Mutating a nanobody against a Spirochaetia DUF4180 protein

The nanobody covers a largely helical surface of a DUF4180 domain-containing protein from Spirochaetia, where aspartates and exposed tyrosines lie beside loops bearing basic residues.

Target sequence: MRFEIIERQGMSIARVKSHHVLIRDVDTALDLMADAYYQAKTRRLILDADAFDPRFFDLSTRLAGDILQKFVTYSVKLAIVGSFSQVTSKSLRDFIRESNQGTDIFFCNSDDEAVQRLAM

Starting nanobody: QVQLVESGGGLVQAGGSLRLACIASGRTDDLLLMAWFRQAPGKEREFVAAITRSGRRTYYGESVKGRFTISRDNAKNTVYLQMNRLKPEDTAVYFCAAPDLPDDEDYDSGGYEFWGQGTQVTVSS

The predicted pose of the binder on its target:
């Protein structure tokens, strides 16, 4: 796992790079948030959708709700980069739309979009 | 809320070892980190070590890295600090701490709302 630091509009953003799933449950999400703070000195993260256990995107597991609540609780802003325009599940599309109307958790189709949303 | 109680402090000769414990109670399920800080007389509080809820991530202050080990036993809601090769400059009151639901962005000195009463560690020559 590696952090690439992006400076934008006076804010430090950590782009997380990994060949493996990083977030499988609440504990692994908390581990990542702590690492970002201690190693990259930021609470603004960009993750690939592939860094999440596939169950995260199955809303019936409640995994997304449980995990994303911790990001909000600890004031960690998160952008998830993936092919979200191709999502066919109506419930997942509605969840993504609702999340993107907020200020903390963003589902983005590109790194450029992710940086723009986190730098606001 | 969260209550933290430290134990295991005492007097030890330089080069010796001590093991501190911090027992957490209350609403502990949501804590991101538990940490140890220390404060010597007339000095600012110093970050010693921190551990995540999973126990898989640990962080150390530079002055203790390689000598101190933080660990946890989630079944007992207890965090430990194993202190080896103790030096007189390790003499301080040691505090266990945990963050609240924070606005604060600095886990090294701020952003901790819950603190124990402290346990004295004294290292003699």

All structures and binding outcomes here come from computation, not measurement. Numbering is sequential along each chain rather than following an antibody scheme. Mutations are always in the binder, and the starting nanobody is the first lead.

1. Q: Tyrosine 59 to leucine comes with tyrosine 107 to glutamine. Tyr59, in CDR2, hydrogen-bonds to target Asp35 and rests against Ala34 and Tyr38; Tyr107, in CDR3, contacts target Tyr37 and Arg43. Should this candidate bind less or more avidly than the current lead?
A: Far less avidly, by prediction. No reliable pose emerges. Leucine cannot make tyrosine's side-chain hydrogen bonds, a plausible cost, though neither mutation is isolated.

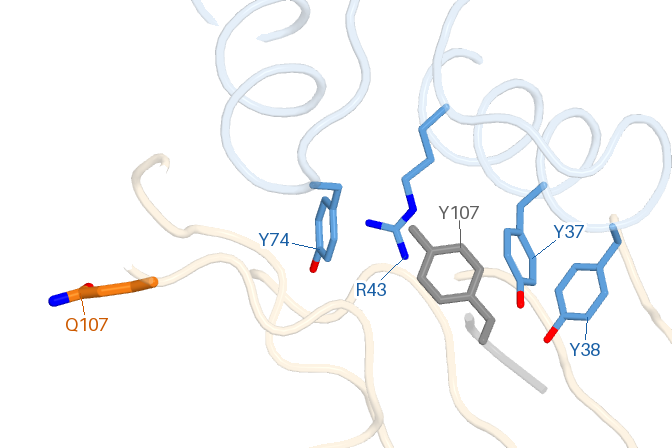
Tyrosine 107 to glutamine overlaid on the earlier pose, with the old side chain gray, the new orange, and target Tyr37, Tyr38, Arg43 and Tyr74 blue. Dashes in these pictures mark polar contacts in a single prediction; some don't hold up in repeat predictions, and the text doesn't count them.

2. Q: In CDR3, Pro102 contacts target Tyr74, Asp104 has a backbone hydrogen bond to target Arg43, and Asp106 has no stable partner. With proline 102 to alanine, aspartate 104 to leucine and aspartate 106 to asparagine, is binding tightened or loosened?
A: Loosened, in the model. Ala102 loses contact, Asn106 stays free, and Leu104 meets target Arg43 and Ser75. The binder shifts, losing hydrogen bonds to target Tyr74 and a salt bridge to Asp27, which may outweigh its new packing.

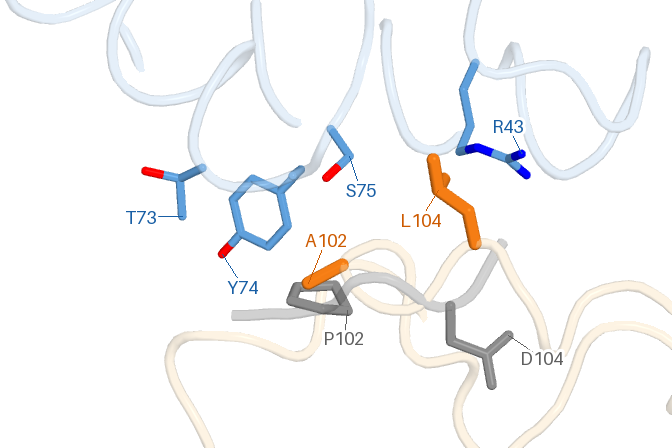
Proline 102 to alanine and aspartate 104 to leucine, near target Arg43, Tyr74 and Ser75.

3. Q: Arg56 in CDR2 forms a salt bridge with target Asp31, and Asp103 in CDR3 grazes target Ser75. For arginine 56 to threonine with aspartate 103 to tyrosine, which way does binding move?
A: Sharply downward, as computed, with no dependable pose. Removing a positive charge beside an acidic helix may be responsible, but so may the added tyrosine.

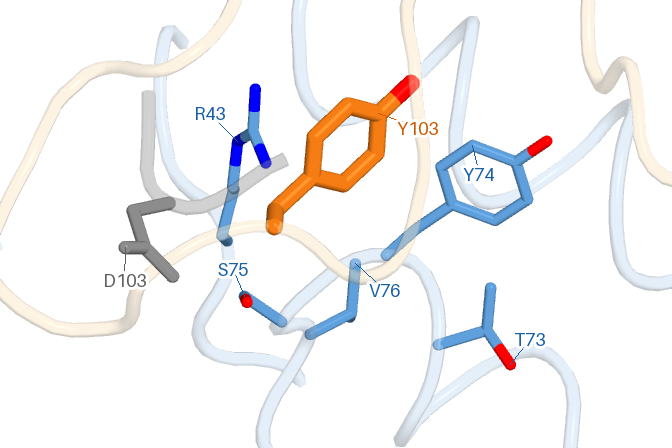
Aspartate 103 to tyrosine overlaid on the earlier pose, near target Arg43, Tyr74 and Ser75.

4. Q: This candidate combines tyrosine 59 to histidine, aspartate 106 to glutamate and aspartate 108 to tryptophan. Tyr59 bonds to target Asp35, Asp106 is free, and Asp108 brushes target Lys41. Is it a stronger binder?
A: No, it is predicted to be weaker. His59 keeps only target Tyr38, perhaps being too short to reach Asp35. Glu106 stays free, while Trp108 takes over binder Tyr107's packing against target Tyr37 and Arg43.

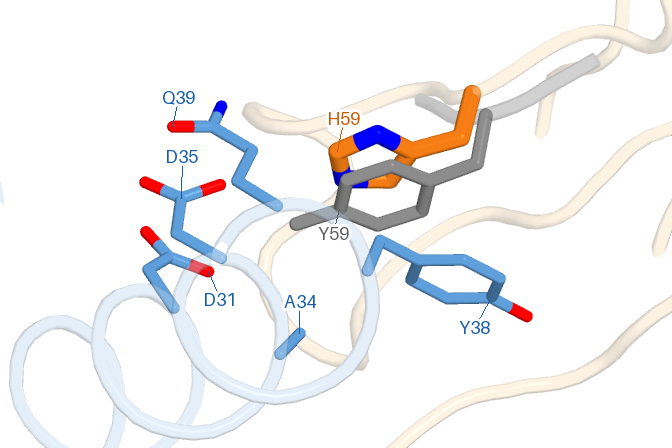
Tyrosine 59 to histidine, near target Ala34, Asp35 and Tyr38.

5. Q: Asp30 in CDR1 pairs with target Lys70 and has a backbone hydrogen bond to Tyr74, which binder Pro102 also touches. What do aspartate 30 to threonine and proline 102 to alanine do to affinity?
A: They raise predicted affinity, and both carry forward. Thr30 only skims target Tyr74, and Ala102 makes no lasting contact. The binder resettles, however, and its Asp29 backbone and Arg53 now hydrogen-bond to that tyrosine. The gain may come from this new seating.

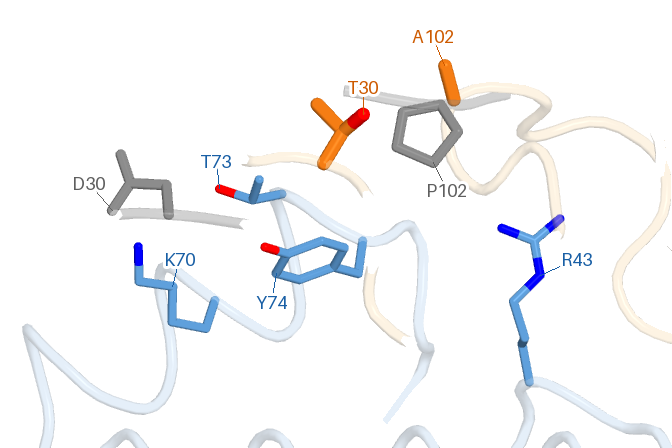
Aspartate 30 to threonine and proline 102 to alanine, near target Lys70, Thr73 and Tyr74.

6. Q: Arg53 in CDR2 bonds to target Tyr74, and Pro99 in CDR3 lies against target Tyr37. Do arginine 53 to glycine and proline 99 to valine give better affinity than the current lead has?
A: No, much poorer modelled affinity. Val99 retains target Tyr37, but Gly53 loses contact, and backbone bonds to target Tyr74 and Arg43 disappear. Both mutations add backbone freedom, which could unsettle the loops.

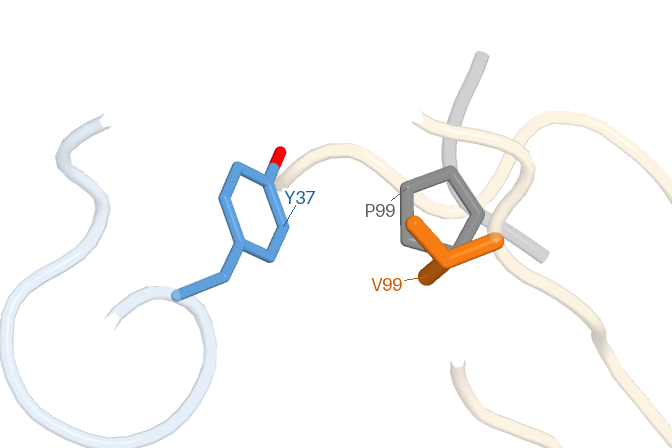
Proline 99 to valine, beside target Tyr37.

7. Q: Proline 99 to isoleucine alone replaces the ring resting on target Tyr37. Does this candidate bind less or more avidly than the current lead?
A: Much less avidly, the prediction says. Ile99 still meets target Tyr37, but the binder loses packing against Ala34 and backbone bonds to Tyr74 and Arg43. In this lead, proline seems to support contacts beyond its own.

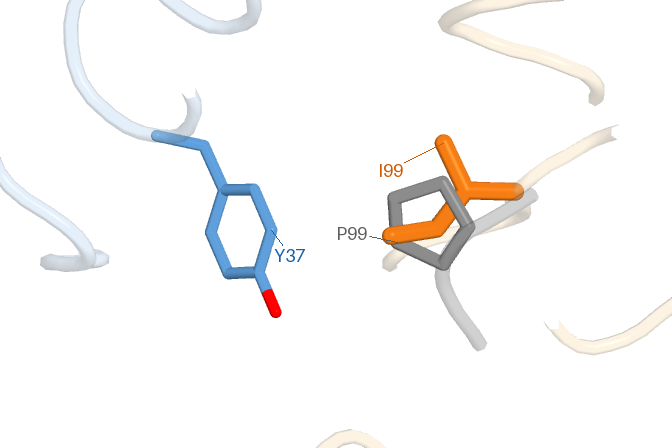
Proline 99 to isoleucine, beside target Tyr37.

8. Q: Leu101 in CDR3 contacts target Tyr37 and Tyr74, with a backbone bond to Arg43. Asp108 now bonds to target Ser12 and pairs with Arg44. Do leucine 101 to tyrosine and aspartate 108 to asparagine tighten or loosen binding?
A: They are expected to loosen it. Tyr101 preserves leucine's contacts and adds packing against target Arg43. Neutral Asn108 reaches target Gly10, Met11 and Ser12 but forfeits the salt bridge, a possible cause.

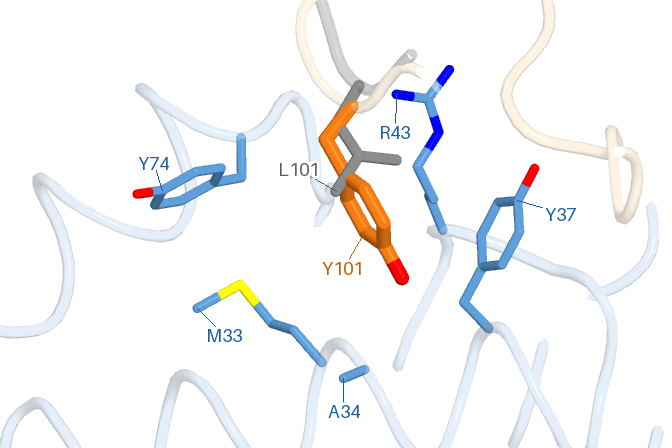
Leucine 101 to tyrosine, near target Tyr37, Arg43 and Tyr74.

9. Q: Tyr107 now lies against target Arg43, Arg44, Ser75 and Lys77, with backbone bonds to Thr42 and Arg43. Gly111 in CDR3 has a backbone bond to target Tyr37. Which direction does binding take with tyrosine 107 to glutamate and glycine 111 to aspartate?
A: Steeply downward, in the model. Asp111 keeps its bond, but Glu107 disengages and neighbouring links to target Arg43 and Arg44 vanish. Lost aromatic packing or added charge on an already acidic loop could contribute.

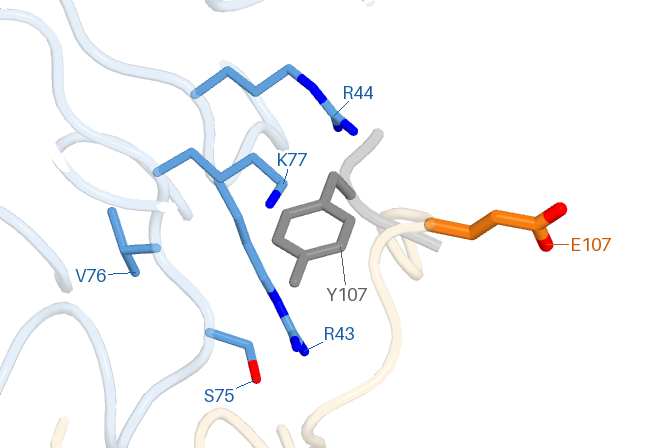
Tyrosine 107 to glutamate, near target Arg43, Arg44, Ser75 and Lys77.

10. Q: Tyrosine 107 to glutamate now accompanies aspartate 104 to glycine. Tyr107 has the same contacts, and Asp104 grazes target Ser75. Is this candidate a stronger binder?
A: No, it is predicted to bind about as well, and the current lead stays. Gly104 brushes target Ser75, and Glu107 brushes target Arg43, which gains a backbone bond from binder Glu105 while losing others. Tyr107 thus appears replaceable: either Asp111 drives the previous loss or flexible Gly104 compensates here.

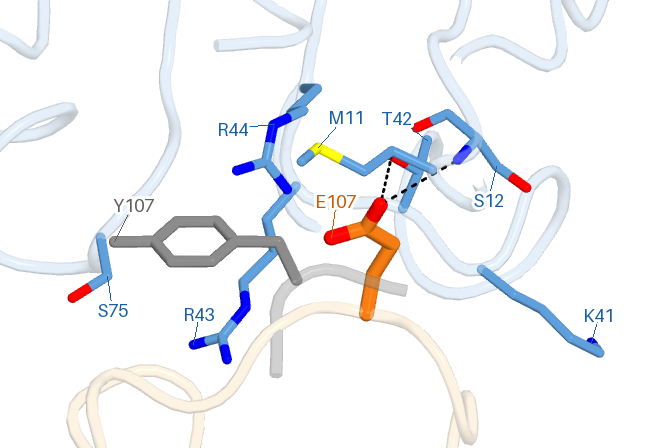
Tyrosine 107 to glutamate, near target Thr42, Arg43, Arg44 and Ser75.

11. Q: Ser54 in CDR2 hydrogen-bonds to target Asp31. What does serine 54 to threonine do to affinity?
A: It raises computed affinity and joins the current lead. Thr54 keeps the bond and nestles against target Asp27, Leu30 and Asp31. Its extra methyl group probably fills space along the helix while the hydroxyl does its old job.

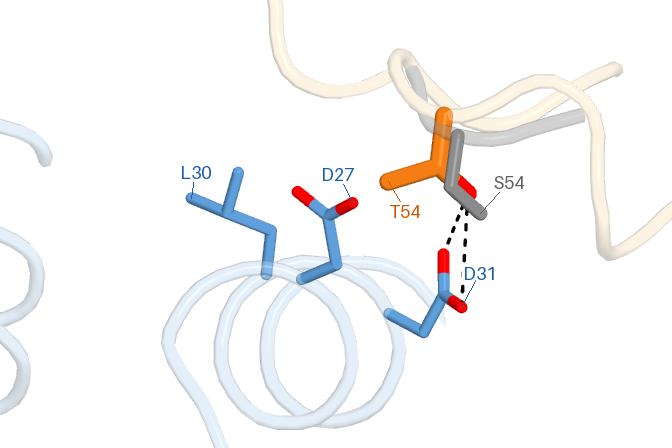
Serine 54 to threonine, near target Asp27, Leu30 and Asp31.

12. Q: Thr52 bonds to target Asp31 and contacts Ala34; Arg53 now skims target Leu30 and Tyr74; Gly110 grazes target Tyr37 and Lys41. Do threonine 52 to serine, arginine 53 to valine and glycine 110 to leucine give better affinity than the current lead has?
A: Yes, better predicted affinity, and all three are kept. Ser52 loses its bond, but Val53 sits against target Leu30. Leu110 covers target Tyr37, Lys41, Thr42 and Arg43, adding a backbone bond to Tyr37. The extra nonpolar packing plausibly helps, though no single mutation can take the credit.

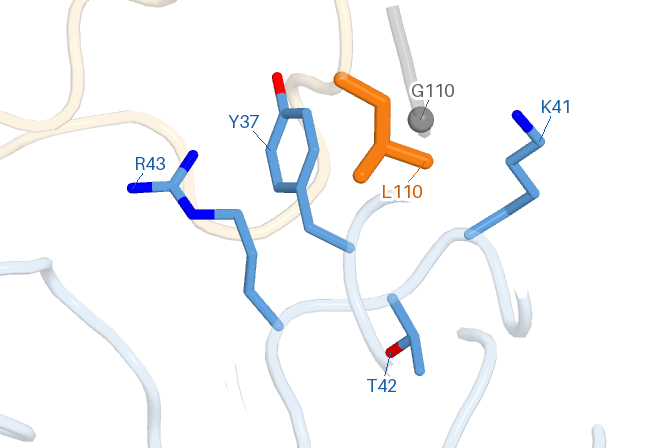
Glycine 110 to leucine, near target Tyr37, Lys41, Thr42 and Arg43.

13. Q: Leu31 in CDR1 brushes target Tyr74, and Gly111 has its backbone bond to target Tyr37. With leucine 31 to valine and glycine 111 to glutamate, does the candidate bind less or more avidly?
A: About equally avidly, as modelled, so neither is adopted. Val31 remains peripheral, and Glu111 only grazes target Tyr37. The contacts do not explain why losing the bond costs so little.

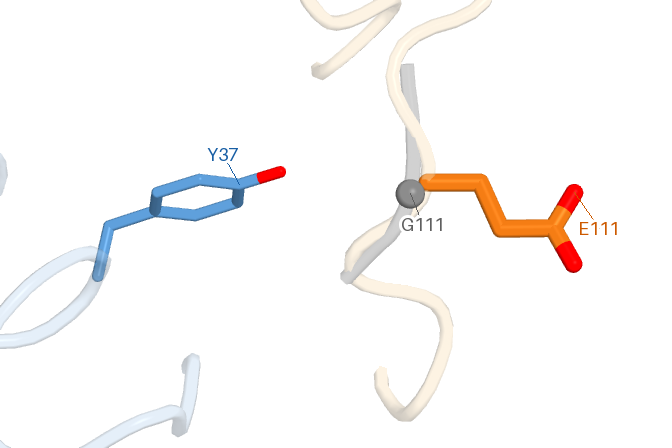
Glycine 111 to glutamate, beside target Tyr37.

14. Q: Leu31 lightly touches target Tyr74, and Pro99 rests on target Tyr37. With leucine 31 to valine and proline 99 to isoleucine, is binding tightened or loosened?
A: Tightened, by the look of the model, and both carry forward. Each keeps its partner, while binder Thr30 gains target Thr73, binder Arg56 pairs with target Asp27, and CDR3's backbone bonds rearrange. Given candidate 7, isoleucine's value apparently depends on Val31 or on the mutations adopted in between.

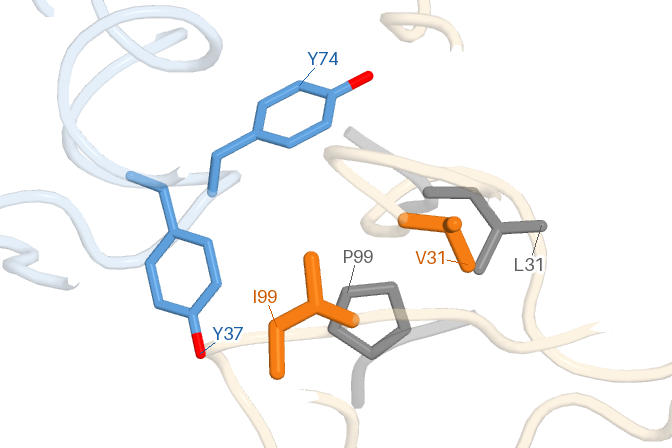
Leucine 31 to valine and proline 99 to isoleucine, near target Tyr37 and Tyr74.

15. Q: Val31 just reaches target Tyr74. For valine 31 to isoleucine, what is the direction of any change in binding?
A: No real change is predicted, and valine stays. Ile31 touches the target just as lightly, so its extra carbon probably buries little.

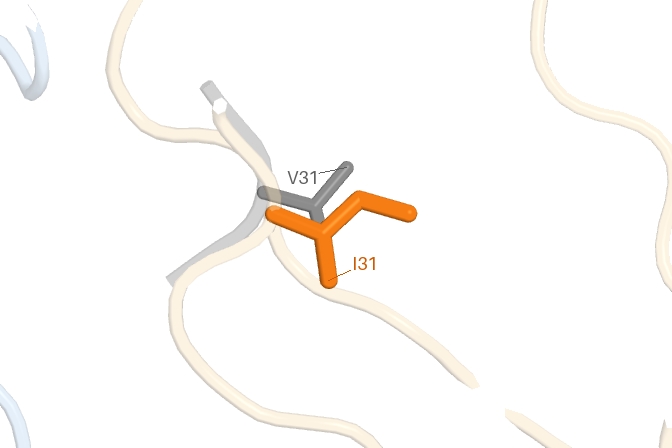
Valine 31 to isoleucine, with no target residue close enough to draw.

16. Q: This candidate carries tyrosine 107 to proline, glycine 111 to glutamate and tyrosine 112 to phenylalanine. Tyr107 now only skims target Tyr37 and Arg43, Gly111 bonds to target Tyr37, and Tyr112 has no stable partner. Is it a stronger binder?
A: No, it is computed to be far weaker. Pro107 and Phe112 make glancing contacts, and Glu111 keeps the backbone bond. Despite gains elsewhere, the binder loses Asp29's bond to target Tyr74 and Arg56's bridge to target Asp27. A reshaped CDR3 may disturb the other loops.

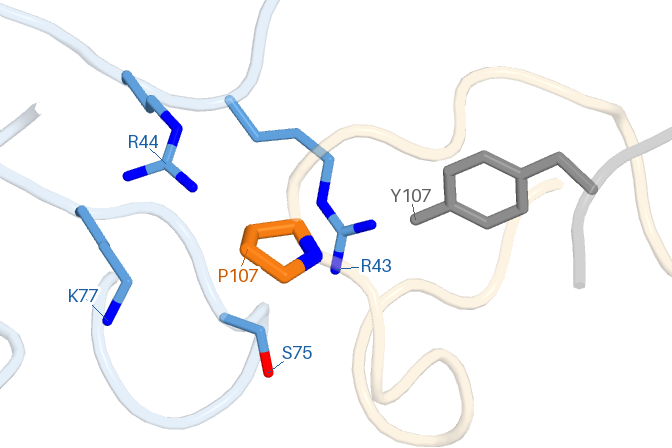
Tyrosine 107 to proline, with the old binder overlaid on the new pose, near target Arg43, Arg44, Ser75 and Lys77.

17. Q: Gly111 has a backbone bond to target Tyr37. What does glycine 111 to glutamate alone do to affinity?
A: It lowers predicted affinity. That bond gives way to a faint contact, and the binder loses Thr30's packing against target Thr73 and Arg56's bridge to target Asp27. Glycine may suit this lead's loop shape, although candidate 13 suggests the cost depends on context.

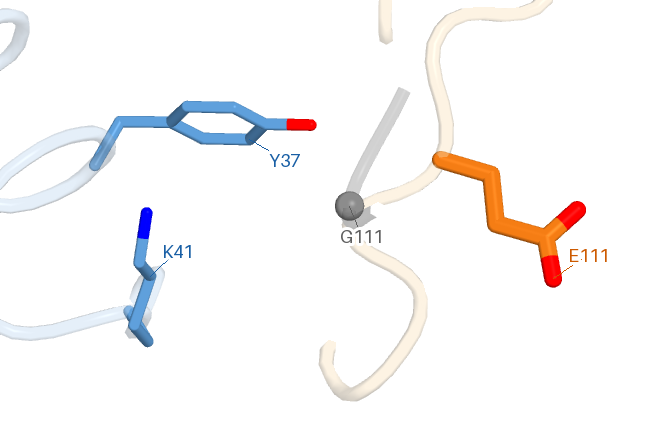
Glycine 111 to glutamate, near target Tyr37 and Lys41.

The best design is candidate 14, predicted to bind far better than the start. It carries the new residues Thr30, Val31, Ser52, Val53, Thr54, Ile99, Ala102 and Leu110.

Final sequence: QVQLVESGGGLVQAGGSLRLACIASGRTDTVLLMAWFRQAPGKEREFVAAISVTGRRTYYGESVKGRFTISRDNAKNTVYLQMNRLKPEDTAVYFCAAIDLADDEDYDSLGYEFWGQGTQVTVSS

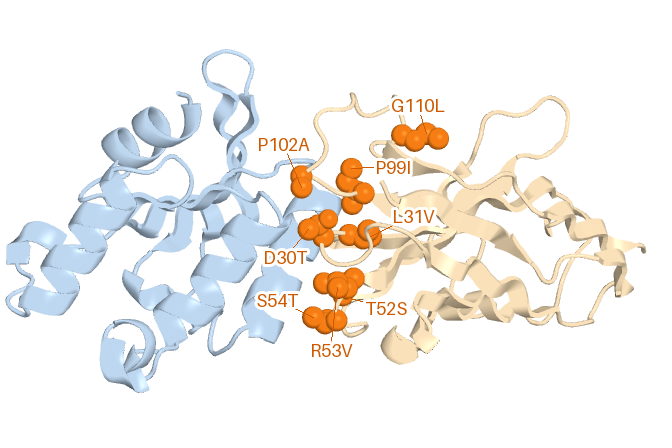
The final complex, with the target pale blue, the binder pale orange, and side chains that differ from the start as orange spheres.

The predictions favor a CDR2 that complements the target's acidic helix: arginines at 56 and 57 for target Asp27, Asp31 and Asp35, threonine at 54 for both bonding and packing, and tyrosine at 59 for target Asp35 and Tyr38. They also favor nonpolar side chains at binder positions 32 and 53 against target Tyr74, at 47 against Tyr38, and at 33, 99 and 101 against Tyr37. Backbone bonds from binder Asp29, Leu101 and Gly111 to target Tyr74, Arg43 and Tyr37 complete the interface.

They disfavor candidates that shorten binder Tyr59, remove Arg56's charge or put glycine at 53, although each of those mutations appears only alongside others. An acidic residue at 111 is risky, and the best choice at 99 depends on the rest of the binder, so a mutation is worth reassessing whenever the current lead changes.